# Changing a nanobody against PTS cellobiose transporter subunit IIA

Target, PTS cellobiose transporter subunit IIA: MNYQDKILKVIIHAGNAKSHIYEALHCAKKGDFKKCDEYMESANEEILEAQKIQTSLINKDAEGKNVEISMLLIHSQDHLMTCLSERNLVKEIIDLRKELKLNK

Starting nanobody, numbered sequentially along its chain: EVQLVESGGGLVQPGRSLTLSCAASGFTVGNNFMTWYRQAPGKQRELVAFIDRSQHLYADSVKGRFTISRDNAKNSIYLQMNSLRPEDTALYYCAAWVSSKDRPGKIDVYWGQGTQVTVSS

The predicted pose of the binder on its target:
Amino acid sequence: MNYQDKILKVIIHAGNAKSHIYEALHCAKKGDFKKCDEYMESANEEILEAQKIQTSLINKDAEGKNVEISMLLIHSQDHLMTCLSERNLVKEIIDLRKELKLNK
Amino acid sequence: EVQLVESGGGLVQPGRSLTLSCAASGFTVGNNFMTWYRQAPGKQRELVAFIDRSQHLYADSVKGRFTISRDNAKNSIYLQMNSLRPEDTALYYCAAWVSSKDRPGKIDVYWGQGTQVTVSS
């Protein structure tokens, strides 16, 4: 697997995680918190895979095998970072909806 | 079964335009990451363009000349190639990056057989 293919996998895993995050939010809006938690777990699995690849790229640079900065690499980091931010915010929204249901 | 069929290649003069098509079956192009690659004889395969749900990216060598697009109704992606140069001569492939149904957290890559583009005076 060449360097570009690794970067593409980061983008793809981040995109899959975003999809799961918004499915979880949809479930939470409908009060289906069991499916909501399942989707959030799936999102976290995708994020973990993206982070493993990112760590592999960082370790390669530390070994003196320079990792070339490219627009594709920058794009991959954009996807991963926005995904993490969205996960954290959606988690707070889910927690709020769970609290509201308990106070009914 | 996932299948990708490229078409639209041919012989063209420098400065002319050509549109490649990639028709997909077995998955929905709108929900997946799609790419165009090319391989010239004796060279490594290189990424030309990719499309995801929100962004398009291009190799520096084709930026401003090539445009990737998607038609969800036809379940197809396209590569519009303008201002063609002899160095664009290559076998062009589309590829699909699909979440594995059998291996959670893994991505399967599917390739078409390619369509030849030849740019010659």

Nothing here has been measured: all structures and effects on binding are computed predictions.

## p.Trp97His and p.Ile107Leu

The starting nanobody cannot be placed reliably on the target, so the contacts of its CDR3 residues Trp97 and Ile107 are unknown. What are p.Trp97His and p.Ile107Leu likely to do to binding?

They are predicted to diminish it, so the start remains the working design. With a smaller, more polar ring and a differently branched side chain, the candidate still lacks a dependable pose that could explain the result.

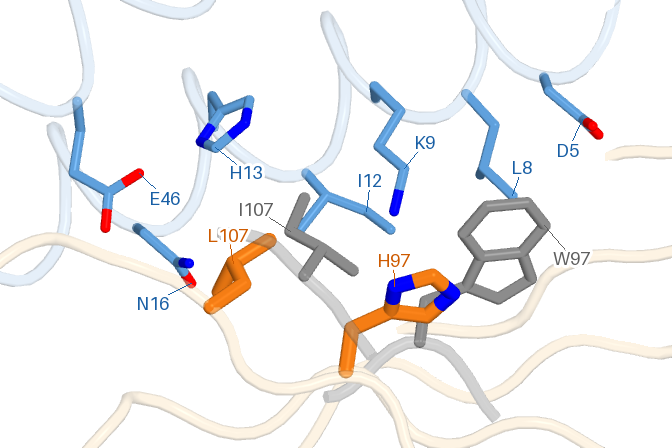
Close-up of p.Trp97His and p.Ile107Leu, with old side chains gray, new ones orange, and target residues, including Leu8, Lys9 and Ile12, blue. Only one of the repeated predictions is pictured each time, with dashes for its possible hydrogen bonds; the text goes by what most predictions agree on, which may be fewer bonds.

## p.Phe33Tyr and p.Trp97Gln

The binder's Phe33, in CDR1, likewise has no known partners. Would a candidate with p.Phe33Tyr and p.Trp97Gln be expected to bind less well than the working design?

Yes, weaker binding is predicted, and neither change is kept. Both add polarity, but the placement stays too uncertain to show whether that is the cause.

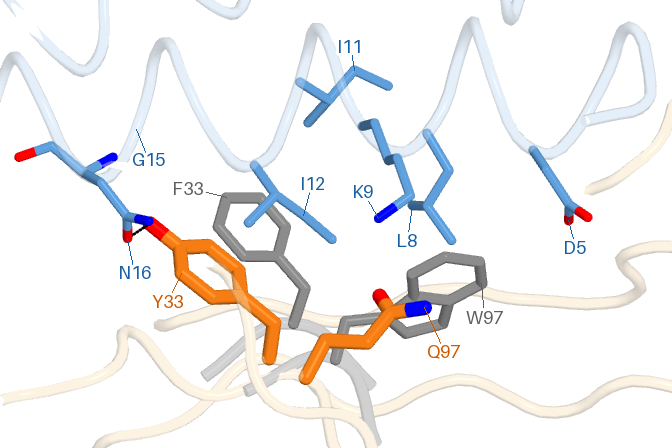
The changes p.Phe33Tyr and p.Trp97Gln beside target residues Leu8, Ile11 and Ile12.

## p.Asp52Phe and p.Gln55Asp

In CDR2, Asp52 and Gln55 also have no assignable contacts. Might you tell me whether p.Asp52Phe and p.Gln55Asp are predicted to make the nanobody a weaker binder?

Not weaker; it is predicted to be far stronger, and this candidate becomes the working design. A credible pose emerges, with the binder's Phe52 against the target's Ile11, Ile12 and Gly15, and its Asp55 touching and hydrogen bonding to the target's His75 and His79. An aromatic ring plausibly suits that nonpolar stretch of helix, where glycine leaves room, while a carboxylate can accept hydrogen bonds from histidines. The changes arrive together and share the credit.

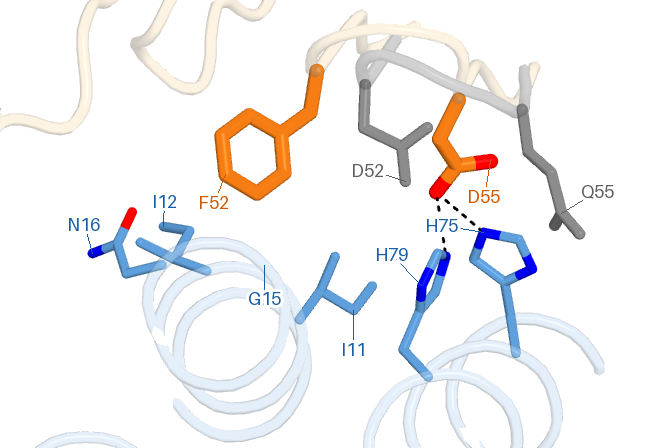
The changes p.Gln55Asp and p.Asp52Phe with target residues Ile11, Ile12, Gly15, His75 and His79.

## p.Trp97His and p.Lys106Gln

In CDR3, Trp97 now lies across the target's Asp5, Leu8, Lys9 and Ile12, while Lys106 grazes the target's Glu49. Suppose p.Trp97His and p.Lys106Gln were present: would the nanobody be expected to become a poorer binder?

Yes, a far poorer one by prediction, and both changes are dropped. The candidate has no trustworthy placement. Histidine probably cannot cover the surface that tryptophan spans, though the lost lysine charge may also matter.

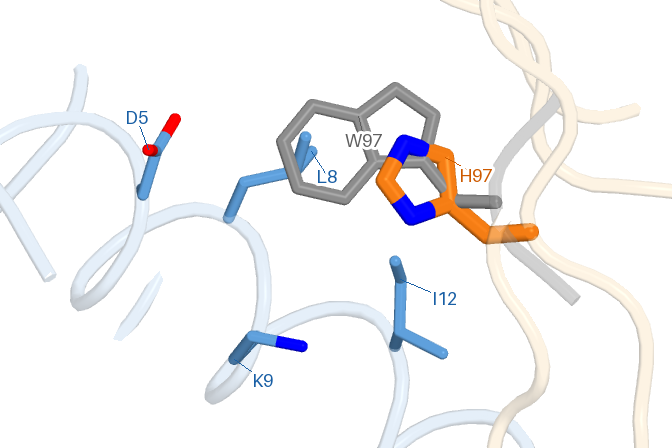
The change p.Trp97His with target residues Asp5, Leu8, Lys9 and Ile12.

## p.Trp97Gly and p.Ser99Asn

The binder's Trp97 covers that same patch, and its CDR3 neighbor Ser99 just reaches the target's Asn16. How does a candidate with p.Trp97Gly and p.Ser99Asn bind compared with the working design?

It is computed to bind much more weakly and is set aside. The pose becomes uncertain. Glycine removes the whole ring system and loosens the loop, a likely cost that cannot be separated from the effect of the asparagine.

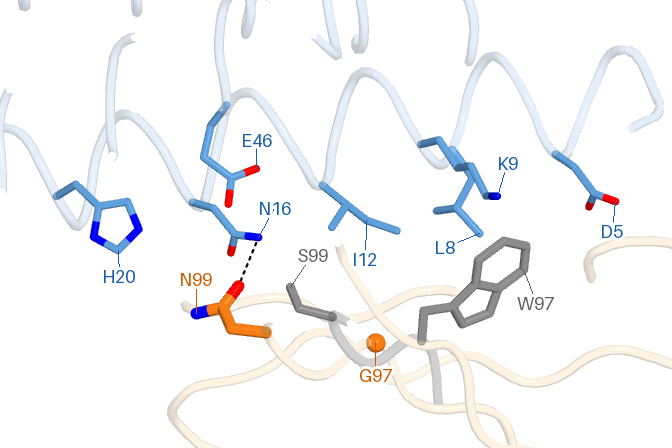
The changes p.Trp97Gly and p.Ser99Asn near target residues Leu8, Ile12 and Asn16.

## p.Phe52Ala and p.Arg53Ser

In CDR2, Phe52 rests on the target's Ile11, Ile12 and Gly15, and Arg53 hydrogen bonds to that glycine's backbone. What are p.Phe52Ala and p.Arg53Ser likely to do to binding?

They are expected to diminish it greatly, so the working design stands. Neither small replacement keeps a lasting contact. The binder's Phe33 also leaves target Leu8, and its Ile107 leaves target Lys9. Hydrogen bonds appear from binder Tyr37 to target Asp5 and from binder Ser99 to target Asn16, along with a salt bridge from binder Lys106 to target Glu49. These polar links apparently cannot replace the lost packing.

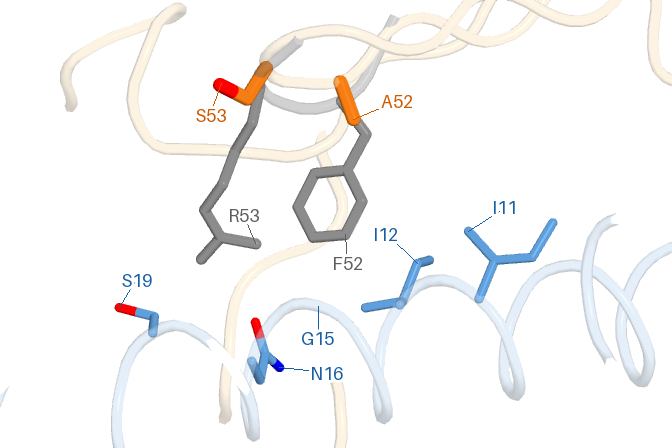
The changes p.Phe52Ala and p.Arg53Ser with target residues Ile11, Ile12 and Gly15.

## p.Arg53Leu and p.His56Thr

The binder's Arg53 bonds to the backbone of target Gly15, whereas His56, also in CDR2, has no regular partner. Could you tell me whether p.Arg53Leu and p.His56Thr are expected to weaken binding?

Yes, much weaker binding is predicted, and the pair is discarded. The candidate cannot be positioned with confidence. Leucine's side chain cannot donate arginine's hydrogen bond, but the contacts alone do not explain so large a drop.

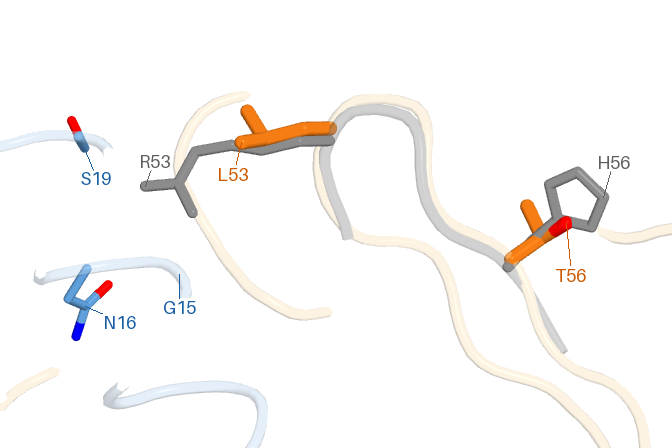
The changes p.Arg53Leu and p.His56Thr with target residues Gly15, Asn16 and Ser19.

## p.Phe33Arg and p.Arg53Lys

The binder's Phe33 sits against the target's Leu8, Ile11 and Ile12, and its Arg53 bonds to target Gly15. Suppose p.Phe33Arg and p.Arg53Lys were present: would predicted binding be poorer?

Yes, it is expected to be poorer, and neither is carried forward. Arg33 touches target Ile12 and hydrogen bonds to target Asn16, while Lys53 finds no stable partner. The binder's Phe50 and Phe52 both lose target Ile11. In the framework, Tyr37 gains a hydrogen bond to target Asp5, and Leu47 trades packing on target Gln4 for a backbone hydrogen bond to it and contact with target Leu72. A charge within the nonpolar cluster may be shifting the interface.

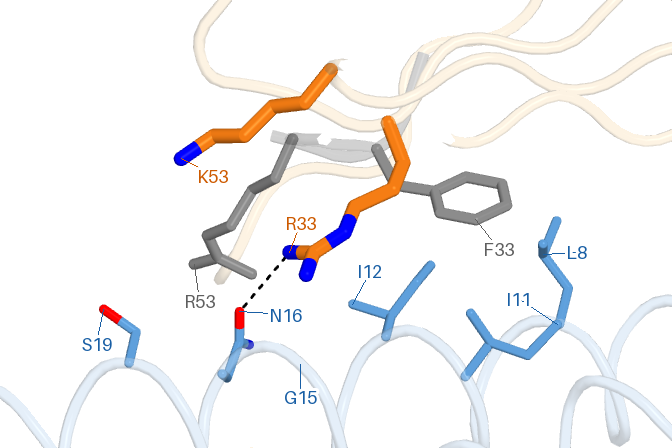
The changes p.Phe33Arg and p.Arg53Lys beside target residues Leu8, Ile11, Ile12 and Asn16.

## p.Trp97Met and p.Ile107Ser

In CDR3, Trp97 covers the target's Asp5, Leu8, Lys9 and Ile12, and Ile107 meets the target's Lys9, Ile12 and His13. How does a candidate with p.Trp97Met and p.Ile107Ser compare with the working design?

Its modelled binding is far weaker, so it is left behind. No reliable pose remains. Trading a broad ring for a flexible chain, and isoleucine for a small polar residue, probably strips much of the loop's nonpolar cover from the helix.

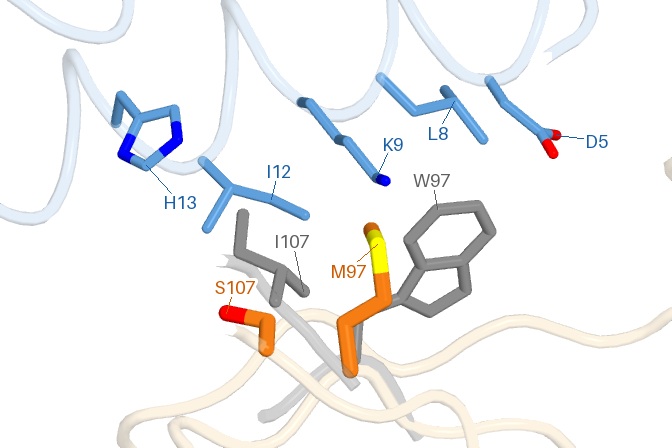
The changes p.Trp97Met and p.Ile107Ser, laid onto the working design's pose, with target residues Leu8, Lys9, Ile12 and His13.

## p.Arg53Thr and p.Gly105Asn

The binder's Arg53 bonds to target Gly15, and Gly105 in CDR3 brushes the target's His13 and Glu49. What are p.Arg53Thr and p.Gly105Asn likely to do to binding?

They are computed to reduce it, leaving the working design unchanged. Thr53 makes no persistent contact, and Asn105 leans on target Glu49. The binder's Tyr37 and Ser99 gain hydrogen bonds to the target's Asp5 and Asn16 respectively, and its Phe50 reaches target Leu72. However, its Leu47 leaves target Gln4 and its Phe52 leaves target Ile11 and Ile12, losses that may outweigh those gains.

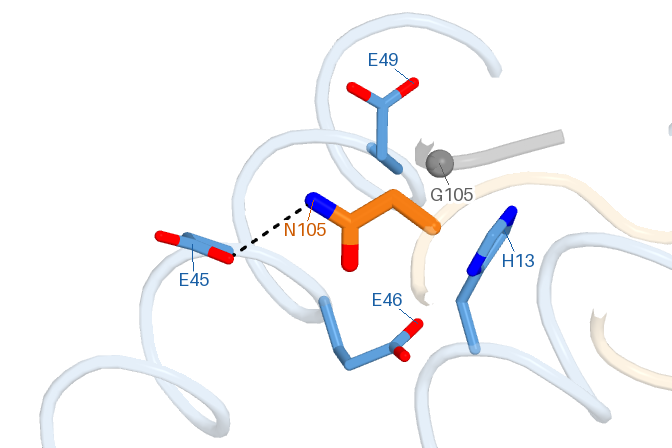
The change p.Gly105Asn with target residues His13, Glu45, Glu46 and Glu49.

## p.Phe33Asn and p.Phe50Asn

Phe33 in CDR1 and Phe50 in CDR2 both press on the target's Leu8 and Ile11, with Phe33 also meeting target Ile12. Would weaker binding be expected with p.Phe33Asn and p.Phe50Asn?

Yes, far weaker binding is predicted, and both phenylalanines stay. The candidate has no convincing position on the target. Small polar amides are presumably poor partners for leucine and isoleucine side chains, which offer no hydrogen bonds.

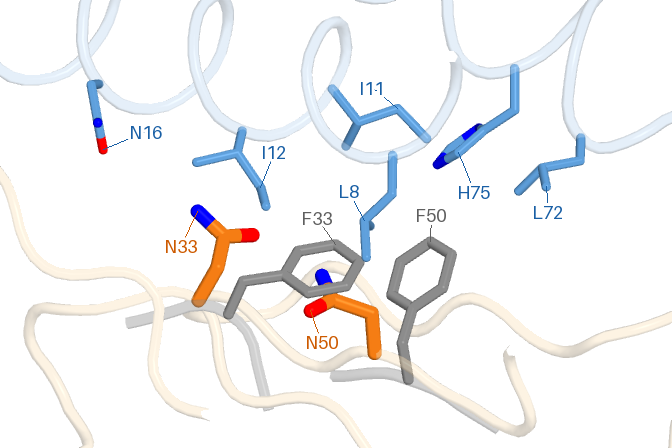
The changes p.Phe33Asn and p.Phe50Asn near target residues Leu8, Ile11 and Ile12.

## p.Asp55Gly

The binder's Asp55 nestles against the target's His75 and His79, hydrogen bonding to both. Might you tell me whether p.Asp55Gly is expected to make a weaker binder?

Yes, a much weaker one is predicted, so aspartate is retained. The pose is no longer dependable. This lone change shows that the position matters, most likely because glycine cannot engage the histidines as the carboxylate does, although extra flexibility may contribute.

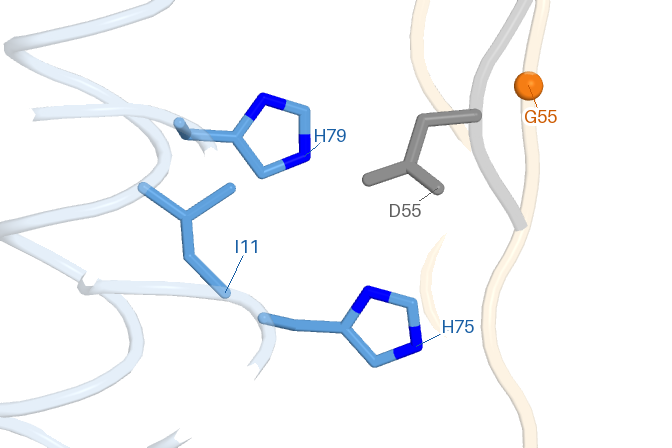
The change p.Asp55Gly with target residues Ile11, His75 and His79.

## p.Leu57Trp and p.Lys106Glu

Leu57 in CDR2 touches the target's Leu72 and His75, while Lys106 in CDR3 skims target Glu49. Suppose p.Leu57Trp and p.Lys106Glu were present: would the nanobody be expected to become a poorer binder?

No, a better one is predicted, and both changes enter the working design. Trp57 meets the same target residues, perhaps covering them more fully, while Glu106 has no consistent contact. The larger ring is a plausible explanation, but the charge reversal could also act at a distance.

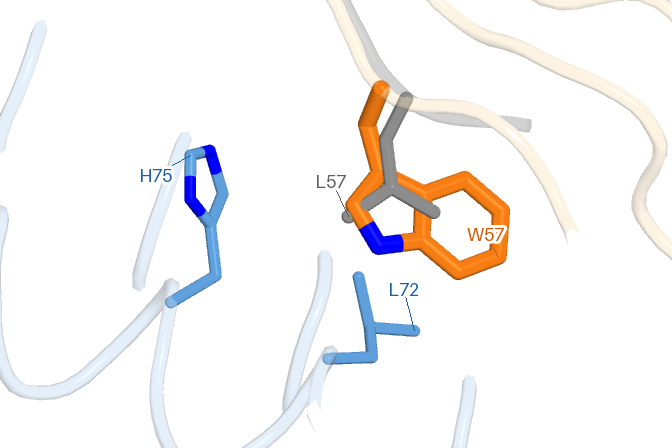
The change p.Leu57Trp with target residues Leu72 and His75.

## p.Trp57Leu and p.Ile107Val

The binder's Trp57 lies on the target's Leu72 and His75, and its Ile107 on the target's Lys9, Ile12 and His13. How does a candidate with p.Trp57Leu and p.Ile107Val bind relative to the working design?

It is computed to bind far more weakly and is not kept. Its placement is unresolved. Since an earlier design holds a pose with Leu57, shortening residue 107 may contribute, but that design also has Lys106, so the comparison does not isolate valine.

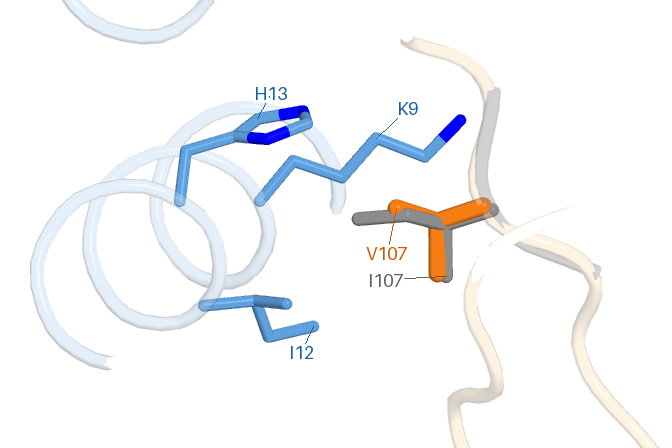
The change p.Ile107Val with target residues Lys9, Ile12 and His13.

## p.Arg53Thr

The binder's Arg53 now hydrogen bonds to both the backbone of target Gly15 and target Asn16. What is p.Arg53Thr alone likely to do to binding?

Little or nothing, by prediction, and the working design keeps arginine. Thr53 holds no regular contact, so those bonds seem dispensable, perhaps because water readily replaces them. The earlier losses involving position 53 may therefore owe more to the accompanying changes, though the working design has since altered.

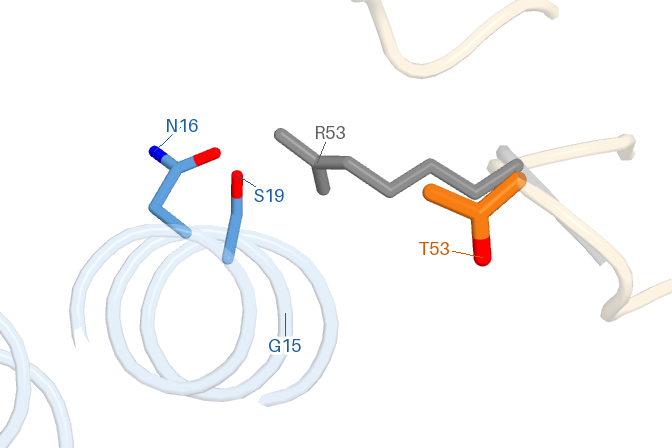
The change p.Arg53Thr with target residues Gly15, Asn16 and Ser19.

## p.Phe33Met

The binder's Phe33 still contacts the target's Leu8, Ile11 and Ile12. Would the p.Phe33Met candidate be expected to bind less well than the working design?

No, better binding is predicted, and methionine is carried forward. Met33 keeps the same partners, while the binder's Arg53 loses its bond to target Gly15. The contacts do not explain the gain, but a flexible side chain that stays nonpolar may fit these branched residues more closely than a rigid ring.

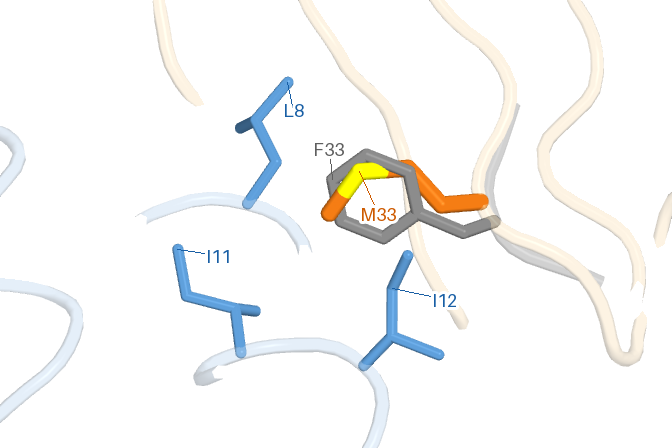
The change p.Phe33Met with target residues Leu8, Ile11 and Ile12.

## p.Trp97Phe

The binder's Trp97 continues to span the target's Asp5, Leu8, Lys9 and Ile12. Could you tell me whether p.Trp97Phe is expected to weaken binding?

Yes, predicted binding is weaker, so tryptophan remains. Phe97 reaches the same residues, while the binder's Tyr37 gains a hydrogen bond to target Asp5 and its Leu47 loses target Gln4. The smaller ring probably buries less surface, suggesting that size matters as well as aromatic character.

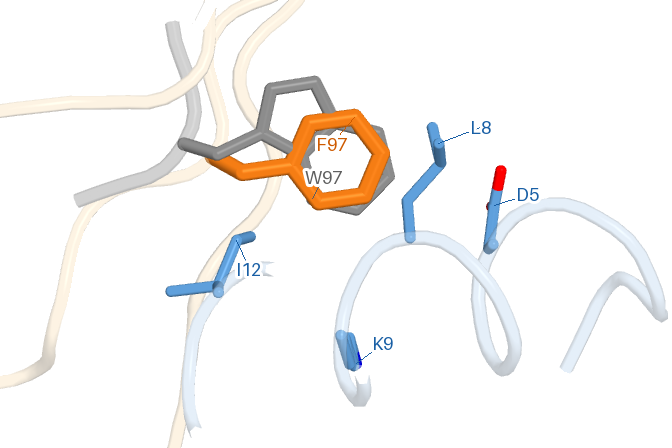
The change p.Trp97Phe with target residues Asp5, Leu8, Lys9 and Ile12.

## p.Gly105Leu

The binder's Gly105 now forms a backbone hydrogen bond to target His13. Suppose p.Gly105Leu were present: would the nanobody be predicted to become a poorer binder?

No, it is expected to be about as good as before, and glycine stays. Leu105 rests against the target's His13, Glu45 and Glu46 without that hydrogen bond. The added packing may roughly offset the lost bond.

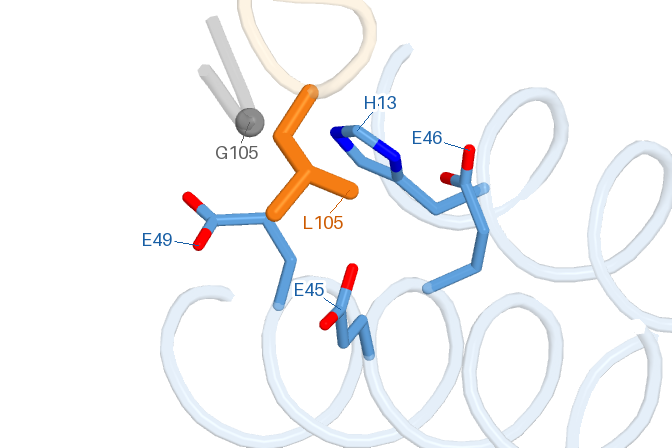
The change p.Gly105Leu with target residues His13, Glu45, Glu46 and Glu49.

## The resulting design

The best design overall carries p.Phe33Met, p.Asp52Phe, p.Gln55Asp, p.Leu57Trp and p.Lys106Glu. It has a confidently modelled interface and is predicted to bind far better than the start.

Final sequence: EVQLVESGGGLVQPGRSLTLSCAASGFTVGNNMMTWYRQAPGKQRELVAFIFRSDHWYADSVKGRFTISRDNAKNSIYLQMNSLRPEDTALYYCAAWVSSKDRPGEIDVYWGQGTQVTVSS

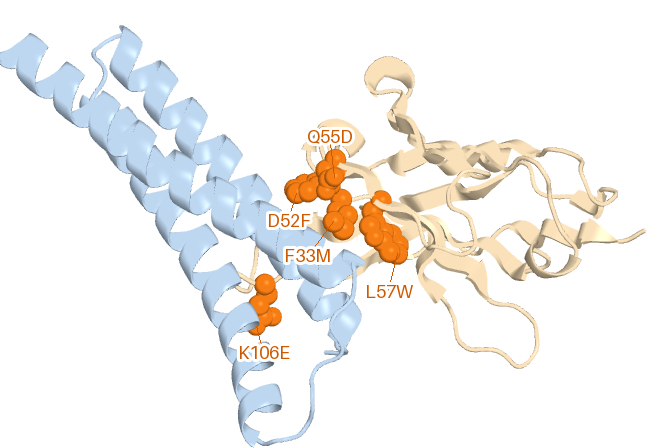
The whole final complex, with the target pale blue, the binder pale orange, and side chains that differ from the start as orange spheres.

## What does this target want from a binder?

The predictions favor broad nonpolar cover for the helix face bearing the target's Leu8, Ile11 and Ile12. The binder supplies it through flexible Met33, aromatic Phe50 and Phe52, and Trp97, where even phenylalanine falls short. Its Ile107 extends the cover to target Lys9 and His13, and framework Leu47 reaches target Gln4 and Leu8.

They also favor aspartate at binder position 55, hydrogen bonding to the target's His75 and His79. Nearby, bulky Trp57 rests on target Leu72, though its benefit is seen only together with the binder's Glu106. Binder positions 53 and 105 appear more forgiving, accepting threonine and leucine respectively.

The predictions disfavor removing the carboxylate at binder position 55, and disfavor candidates that put small, polar or charged side chains into the nonpolar cluster, even when new hydrogen bonds form around its edge.